# Nanobody variants against an anti-sigma factor antagonist

The target is an anti-sigma factor antagonist: MSLTVHTEQRGDVVVVSVAGELDMATAPQLQDQITDLLDKGRNRLVFDLAEVSFCDSTGLSVFVRAKNSCDEAGGVVRLAAPQRGVLRILEVSGLVEVLHTYPTVEQAVAGDPTPASS

The starting nanobody, numbered sequentially along its chain: EVQLVESGGGLVQPGGSLTLSCAASGFTYRIFLTAWYRQAPGKKRELVAGILDDGGRFYMDSVKGRFTISRDNAKNSVYLQMNSLRAEDTAVYYCAAVTDSPGLDYYWGQGTLVTVSS

Predicted complex (target, then binder):
């Protein structure tokens, strides 16, 4: 199993595009990338989840930790384009209420006031 | 038998504090998320706070800085410390757990009433 992570600066946010399965085996790779971004002062992150086929509780914890770190630094975390299965775990966990989740990367970069919910 | 049992609700004055407890028993799948929800009269149930099995914590903005969620794994219990209570915090508080089962089974306690009355 592998995870691919790509970053792209888009205005005042970094789009972090994640592809593959996000679980106990792969979550450290994403966490290391986030830590590197935070060390470089990049605290406004958009996670593009369009190619994430699986996400478990370990994967969710990466996003929760990122949110907490970015909030503390005065930044933001937004989630974009989760596939149906990932969106379901976000909804069941209640994380759609605290992690700003958008149907598209474009909406997440813009920061529109109507994130995906319900 | 799977059970979530809430306790610690009661009547408190504005500015006061309460600690809610949620004891879990009988689960065969691992609980990956325990969360507190609340429902005020005439309102929909809303998320308050959650804690992931790796210790990651998240809060709704309305309670952030006033409420603290924690877990004691030895007692298989999750706690919600509520400080600086306000009249708008009056609600029935529910503990919920999501298991790492294939269906992401969701379990609810019966609720504990918190009344903040001036």
């Amino acid at each position: 199993m592998s995870l691919t992570v790509h970053t792209e600066q888009r205005g005042d946010v970094v789009v972090v595009s994640v592809a593959g399965e996000l679980d106990m085996a792969t979550a450290p790779q994403l966490q290391d990338q986030i830590t590197d971004l935070l060390d470089k002062g990049r605290n406004r992150l958009v996670f593009d989840l369009a190619e994430v086929s699986f996400c478990d509780s370990t994967g969710l914890s990466v996003f929760v930790r990122a949110k907490n770190s970015c909030d503390e630094a005065g930044g933001v975390v937004r989630l974009a384009a989760p596939q149906r299965g990932v969106l379901r775990i976000l909804e069941v966990s209640g994380l759609v209420e605290v992690l700003h989740t958008y149907p598209t990367v474009e909406q997440a970069v813009a920061g529109d006031p109507t994130p995906a919910s319900s | 038998e799977v059970q979530l049992v809430e306790s610690g609700g009661g009547l408190v004055q504005p500015g006061g504090s309460l600690t809610l407890s949620c004891a879990a028993s009988g689960f065969t799948y691992r609980i990956f998320l325990t969360a507190w929800y609340r429902q005020a009269p005439g309102k929909k149930r809303e998320l308050v706070a959650g804690i992931l099995d790796d210790g990651g914590r998240f809060y709704m903005d309305s309670v952030k800085g006033r409420f603290t969620i924690s877990r004691d794994n030895a007692k298989n219990s999750v706690y919600l410390q509520m400080n600086s209570l306000r009249a708008e915090d009056t609600a029935v508080y529910y503990c919920a757990a999501v298991t790492d089962s294939p269906g992401l089974d969701y379990y609810w306690g019966q609720g504990t009433l918190v009344t903040v009355s001036s």

All structures and effects described here come from computation, not from experiment.

1. The first variant pairs G56W in the binder's CDR2 loop with L104D in CDR3. G56 only grazes target V64, while L104 rests against target I89. Introduced together, the replacements severely compromise predicted affinity, and the starting design remains the template. No reliable bound structure emerges. A bulky tryptophan may not fit, or a charged aspartate may be unwelcome beside an isoleucine.

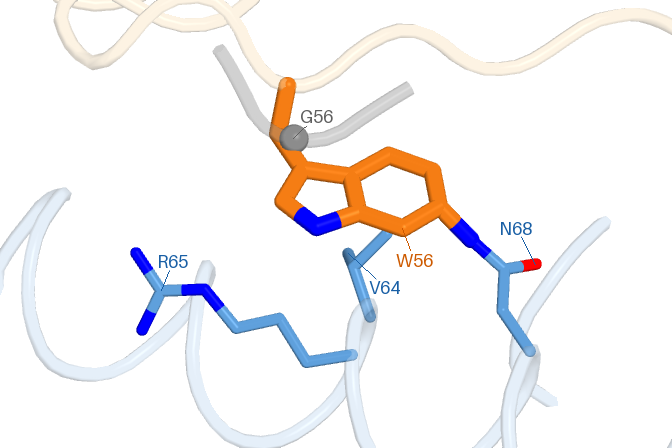
G56W beside target V64, R65 and N68, with the old side chain in gray, the new one in orange and target residues in blue. In every panel, a dashed line is a polar contact in that particular model; a bond that most other predictions lack is treated as absent in the text.

2. Next, L104Y alone replaces the leucine that touches target I89. Modelled binding rises, and this variant becomes the template. The tyrosine keeps I89 and also reaches target R88 and V92, so its broad ring probably covers this helical surface better than leucine does.

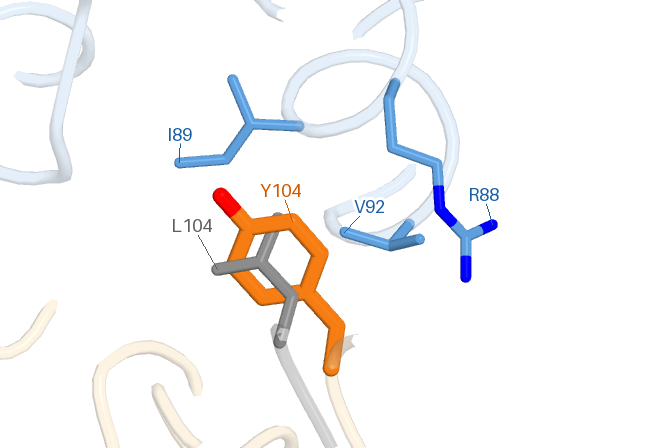
L104Y with target R88, I89 and V92.

3. D54E lengthens a CDR2 aspartate that hydrogen-bonds to target S61 and forms a salt bridge with R65, while Y104V shrinks the residue covering target R88, I89 and V92. When both are applied, binding should weaken sharply, so the template stays. E54 merely touches S61, V104 reaches only I89, and binder D53 loses its hydrogen bond to target S57. Either replacement could be responsible, but keeping the negative charge evidently does not preserve the polar bonds.

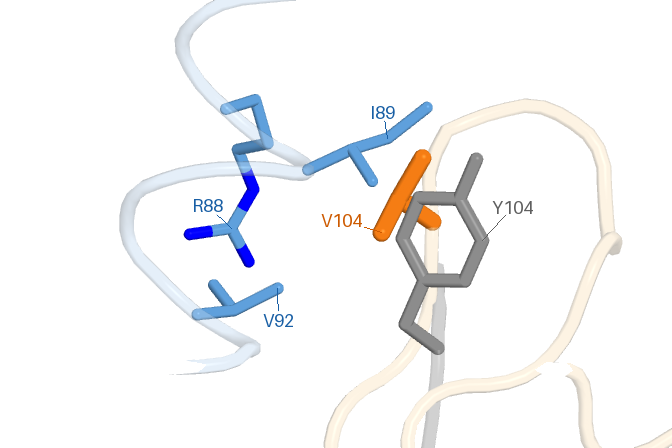
Y104V with target R88, I89 and V92.

4. Y59F removes a hydroxyl from a CDR2 residue that brushes target V98. Alongside it, V98I enlarges the binder's own V98, which sits in CDR3 against target V92. Following these replacements, the complex is predicted to be about equally stable, and neither is kept. F59 makes no consistent contact, while I98 adds target S93. Both changes are chemically mild, which may be why they are tolerated.

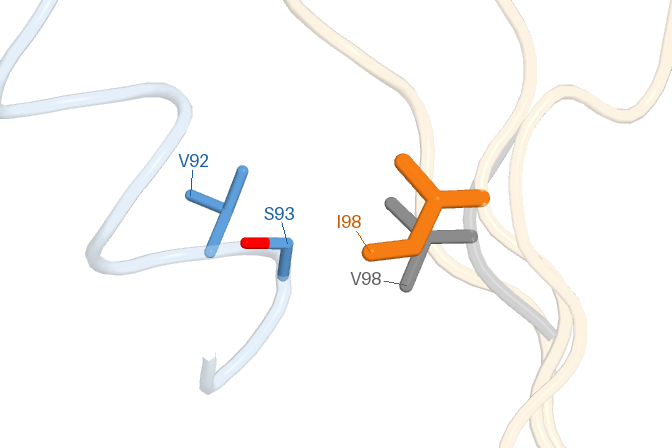
Binder V98I with target V92 and S93.

5. F32H puts a polar ring in CDR1, where phenylalanine lies against target S57 and I89. Think of it as a downgrade to predicted binding, leaving the template as it is. Histidine retains both contacts and adds a hydrogen bond to target S93, but two others disappear: binder D53 to target S57, and the binder's G103 backbone to target R88. The new bond may not repay those losses and the cost of taking histidine out of water.

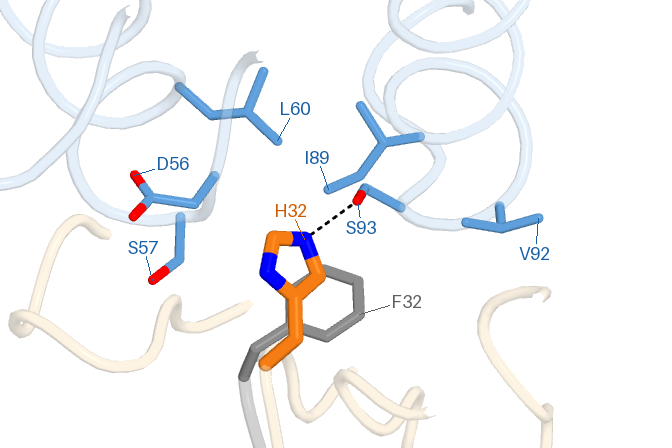
F32H with nearby target residues, including S57, I89 and S93.

6. L52Y changes a CDR2 leucine nestled against target L60 and S61, and V98L changes the binder valine touching target V92. Together they give a computed affinity that is badly compromised, and both are dropped. The binder cannot be placed with confidence, so there are no contacts to show which replacement is at fault.

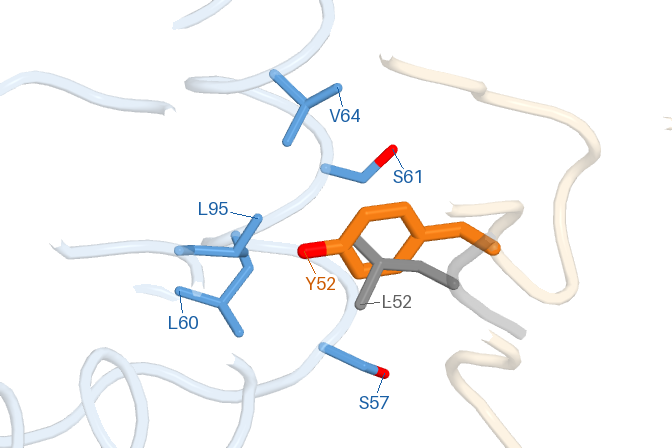
L52Y with target S57, L60, S61, V64 and L95.

7. This variant tries R57P, at a CDR2 residue whose backbone hydrogen-bonds to target N68, with Y104D, at the ring lying on target R88, I89 and V92. Binding drops steeply in the model, and the template is unchanged. Proline preserves the N68 bond, but D104 hardly reaches R88 or I89, and binder G103 loses its bond to R88. The damage centers on CDR3, suggesting that a short, charged side chain is a poor substitute for the ring.

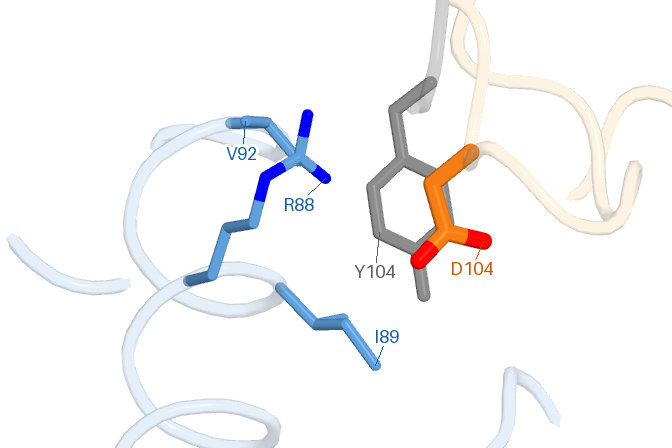
Y104D with target R88, I89 and V92.

8. L52Y now appears by itself, replacing the leucine that contacts target L60 and S61. With it applied, the hold on the target should weaken greatly, so leucine stays. Again there is no trustworthy bound structure, which shows that L52Y can disrupt the prediction without V98L. The site may lack room for a ring tipped with a hydroxyl, or offer that hydroxyl no partner.

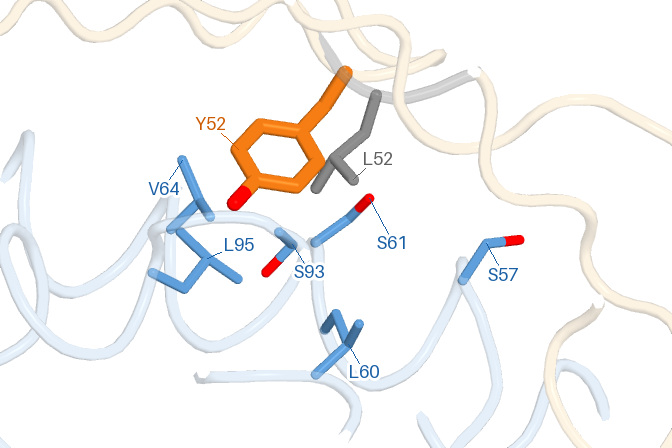
L52Y among target residues including L60, S61, S93 and L95.

9. L52F puts a ring with no hydroxyl in place of the same leucine on target L60 and S61. Following this replacement, the modelled complex is less stable, though the loss is smaller than with tyrosine, and the template stands. F52 adds target V64 and L95, but the hydrogen bonds from binder D53 and G103 vanish, as does the contact between Y104 and target R88. The ring seems to fit only by disturbing other parts of the interface.

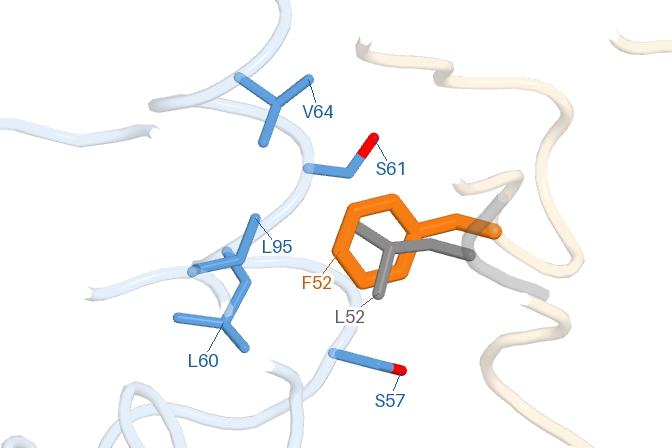
L52F with target S57, L60, S61, V64 and L95.

10. F32L replaces the ring on target S57 and I89, while D54Y replaces the aspartate bonded to target S61 and R65. The pair amounts to a downgrade in expected binding and is not carried forward. L32 touches only S57. Y54 finds target M24 and T58 and makes a backbone hydrogen bond with R65, but the salt bridge and the S61 bond are gone. Their loss is a plausible cause, although the two replacements are not separated.

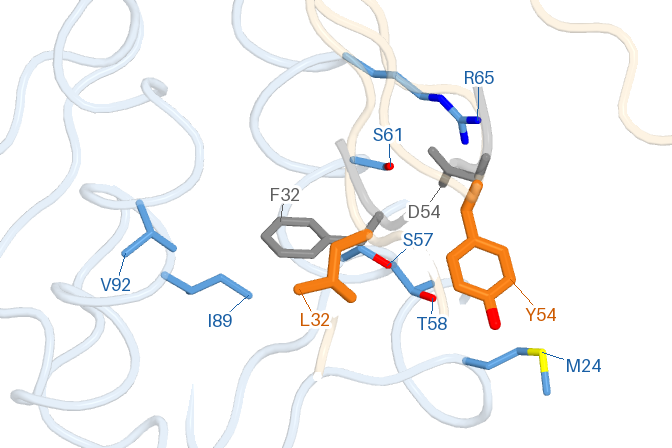
D54Y and F32L with target residues including M24, S57, T58, S61, R65 and I89.

11. G56T and R57G alter adjacent CDR2 positions. G56 skims target S61 and V64, and R57 bonds to target N68 through its backbone. Introduced into the binder, they improve predicted affinity, and both enter the template. T56 now sits against V64, while G57 makes only light contact with V64 and N68. Threonine's methyl group may fill a gap that glycine left open, though removing the arginine could also help near the positively charged target R65.

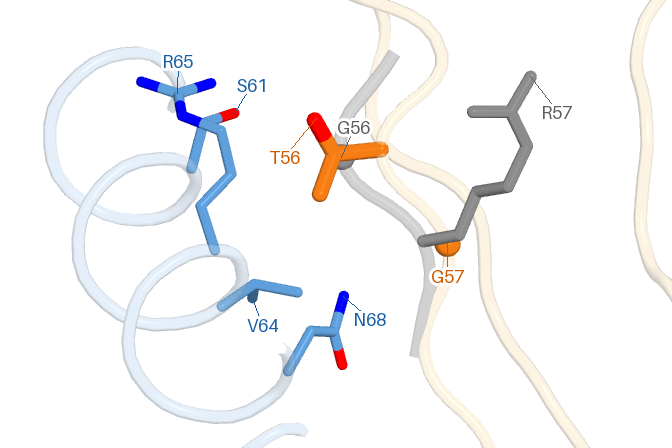
G56T and R57G with target S61, V64, R65 and N68.

12. Next come L33Q, at a CDR1 leucine touching target S93, and Y104I, at the tyrosine on target R88, I89 and V92. Binding falls, according to the model, and neither is retained. Q33 adds a hydrogen bond to the S93 backbone. I104 touches R88 and makes a backbone bond with it, but gives up I89 and V92. Losing that nonpolar coverage probably outweighs the added bonds, although glutamine may carry its own cost.

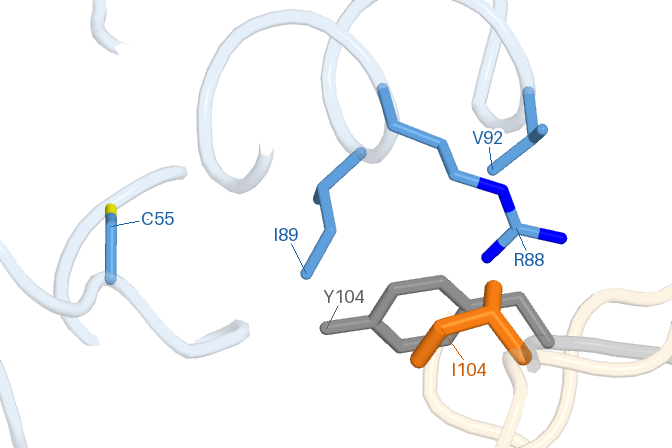
Y104I with target C55, R88, I89 and V92.

13. F32L removes the ring beside target S57 and I89, while V98F installs one where the binder's valine meets target V92. When the two are applied, binding is expected to weaken, so the template holds. L32 keeps only S57, and F98 spreads over target I89, V92 and S93. Meanwhile binder Y104 loses V92 and binder L33 shifts from S93 to target L95, suggesting that the new ring displaces its neighbors.

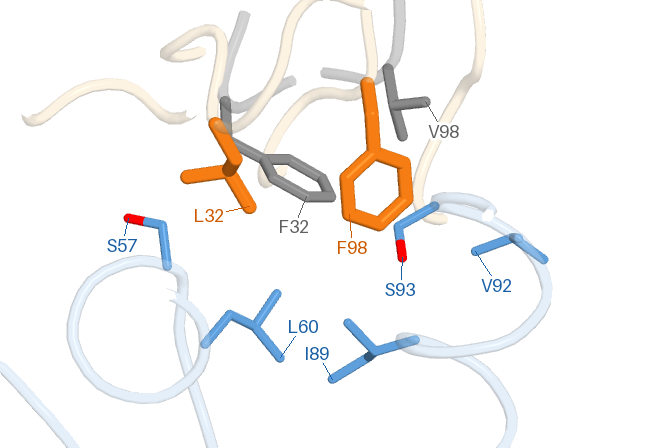
Binder F32L and V98F with target S57, L60, I89, V92 and S93.

14. F32I changes the same phenylalanine on target S57 and I89, and Y106K changes a CDR3 tyrosine resting on target V92. Following these replacements, the complex is computed to be more stable, making this the new template. I32 touches only S57, while K106 keeps V92 and hydrogen-bonds to its backbone. Binder L52 gains target V64, and Y104 lets go of V92. Lysine may help by offering both a nonpolar stem and a hydrogen-bond donor, but the credit belongs to the pair.

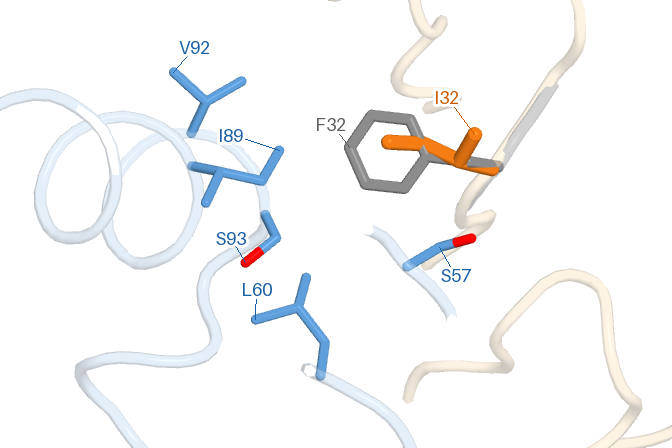
F32I with target S57, L60, I89, V92 and S93.

15. L52I reshapes the leucine against target L60, S61 and V64, and Y104F strips the hydroxyl from a tyrosine that now leans on target I89. Introduced together, they leave predicted affinity roughly conserved, and the template does not change. I52 trades V64 for target S57, while F104 still contacts I89. This suggests that the ring matters more than the hydroxyl at position 104, and that position 52 accepts another side chain of leucine's size.

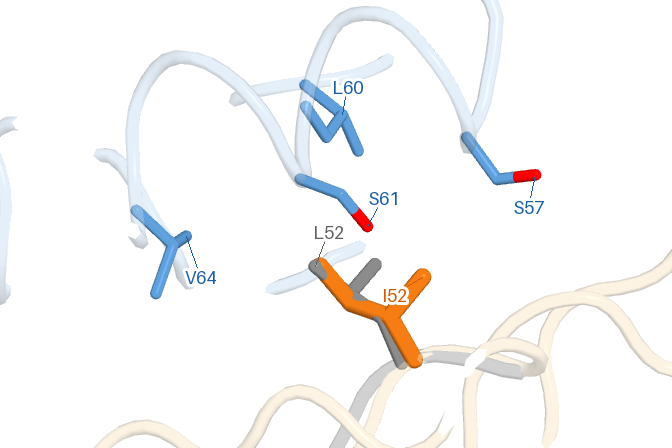
L52I with target S57, L60, S61 and V64.

16. This variant tries two prolines, D54P and G103P. D54 bonds to target S61 and R65, and the G103 backbone bonds to target R88. Modelled binding drops, and both are set aside. P103 keeps its bond, whereas P54 exchanges the polar interactions for simple contact with target S57 and T58. Nearby, binder D53 and G57 lose their hydrogen bonds and F58 leaves target V64, so a disturbed CDR2 is the likelier cause.

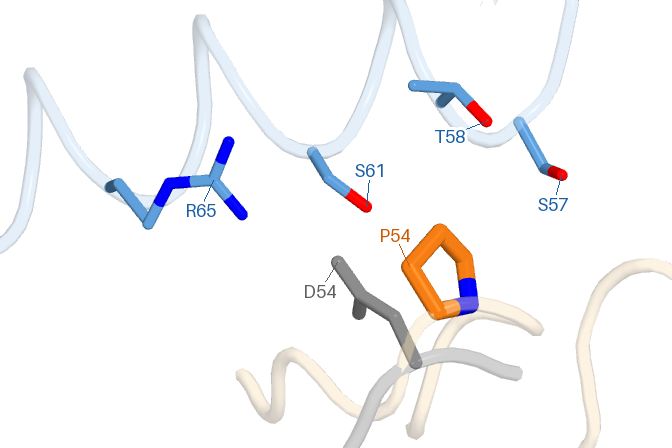
D54P with target S57, T58, S61 and R65.

17. L52F replaces the leucine on target L60, S61 and V64, while G57R restores arginine where the backbone bonds to target N68. Think of the combination as about neutral for predicted binding, with the template staying put. F52 again adds target L95, and binder D53 again loses its bond. R57 keeps N68, and binder T56 gains contact with target R65. The G103 bond survives this time, which may soften the ring's cost, but either the arginine or the changed template could account for the difference.

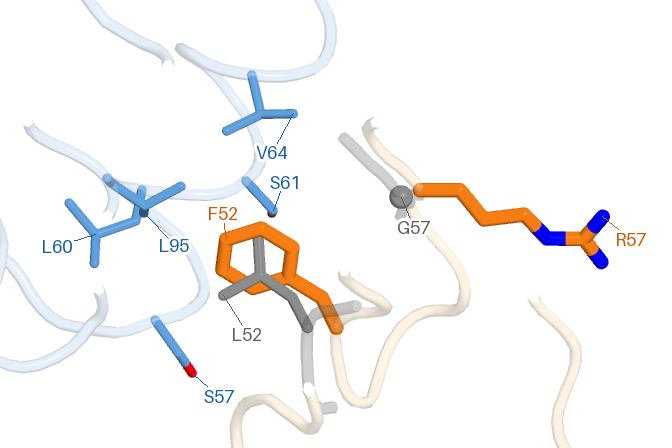
L52F and G57R with target S57, L60, S61, V64 and L95.

The best design is variant 14, which carries F32I, G56T, R57G, L104Y and Y106K. Its interface is modelled with confidence, and it is predicted to bind far better than the starting nanobody.

Its sequence is: EVQLVESGGGLVQPGGSLTLSCAASGFTYRIILTAWYRQAPGKKRELVAGILDDGTGFYMDSVKGRFTISRDNAKNSVYLQMNSLRAEDTAVYYCAAVTDSPGYDKYWGQGTLVTVSS

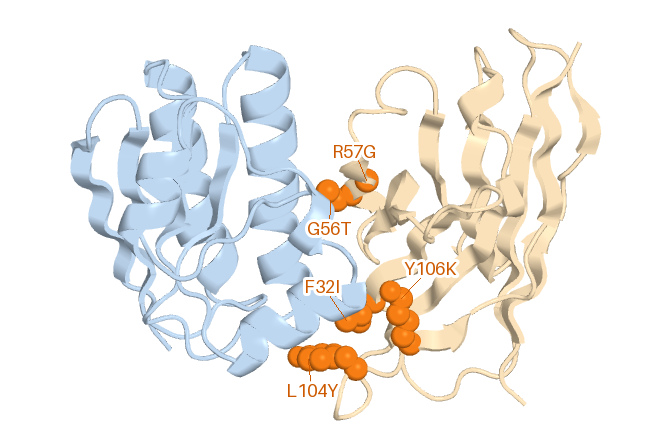
The whole final complex, with the target in pale blue, the binder in pale orange and side chains that differ from the start as orange spheres.

Against the target helix that runs from S57 to N68, the predictions favor a CDR2 with compact, well-placed side chains. Binder position 52 suits leucine or isoleucine against target L60 and S61. Aspartates at 53 and 54 supply bonds to target S57, S61 and R65. Threonine at 56, favored together with glycine at 57, covers target V64 and hydrogen-bonds to R65, while position 57 holds target N68 through its backbone. Binder F58 on target V64, L95 and V98, and the framework salt bridge from K64 to target D71, extend the interface but are never varied.

Along target R88 to S93, the predictions favor an aromatic ring at binder position 104, a backbone hydrogen bond from 103, and valine or isoleucine at 98. Isoleucine at 32 and lysine at 106 are favored as a pair.

The clearest thing to avoid is tyrosine at binder position 52, with histidine at 32 also unfavorable and phenylalanine at 52 neutral at best. Variants that replace D54, or put aspartate, valine or isoleucine at 104, all fare worse in the predictions, though each carries a second replacement. Added contacts tend not to pay when they displace hydrogen bonds already in place.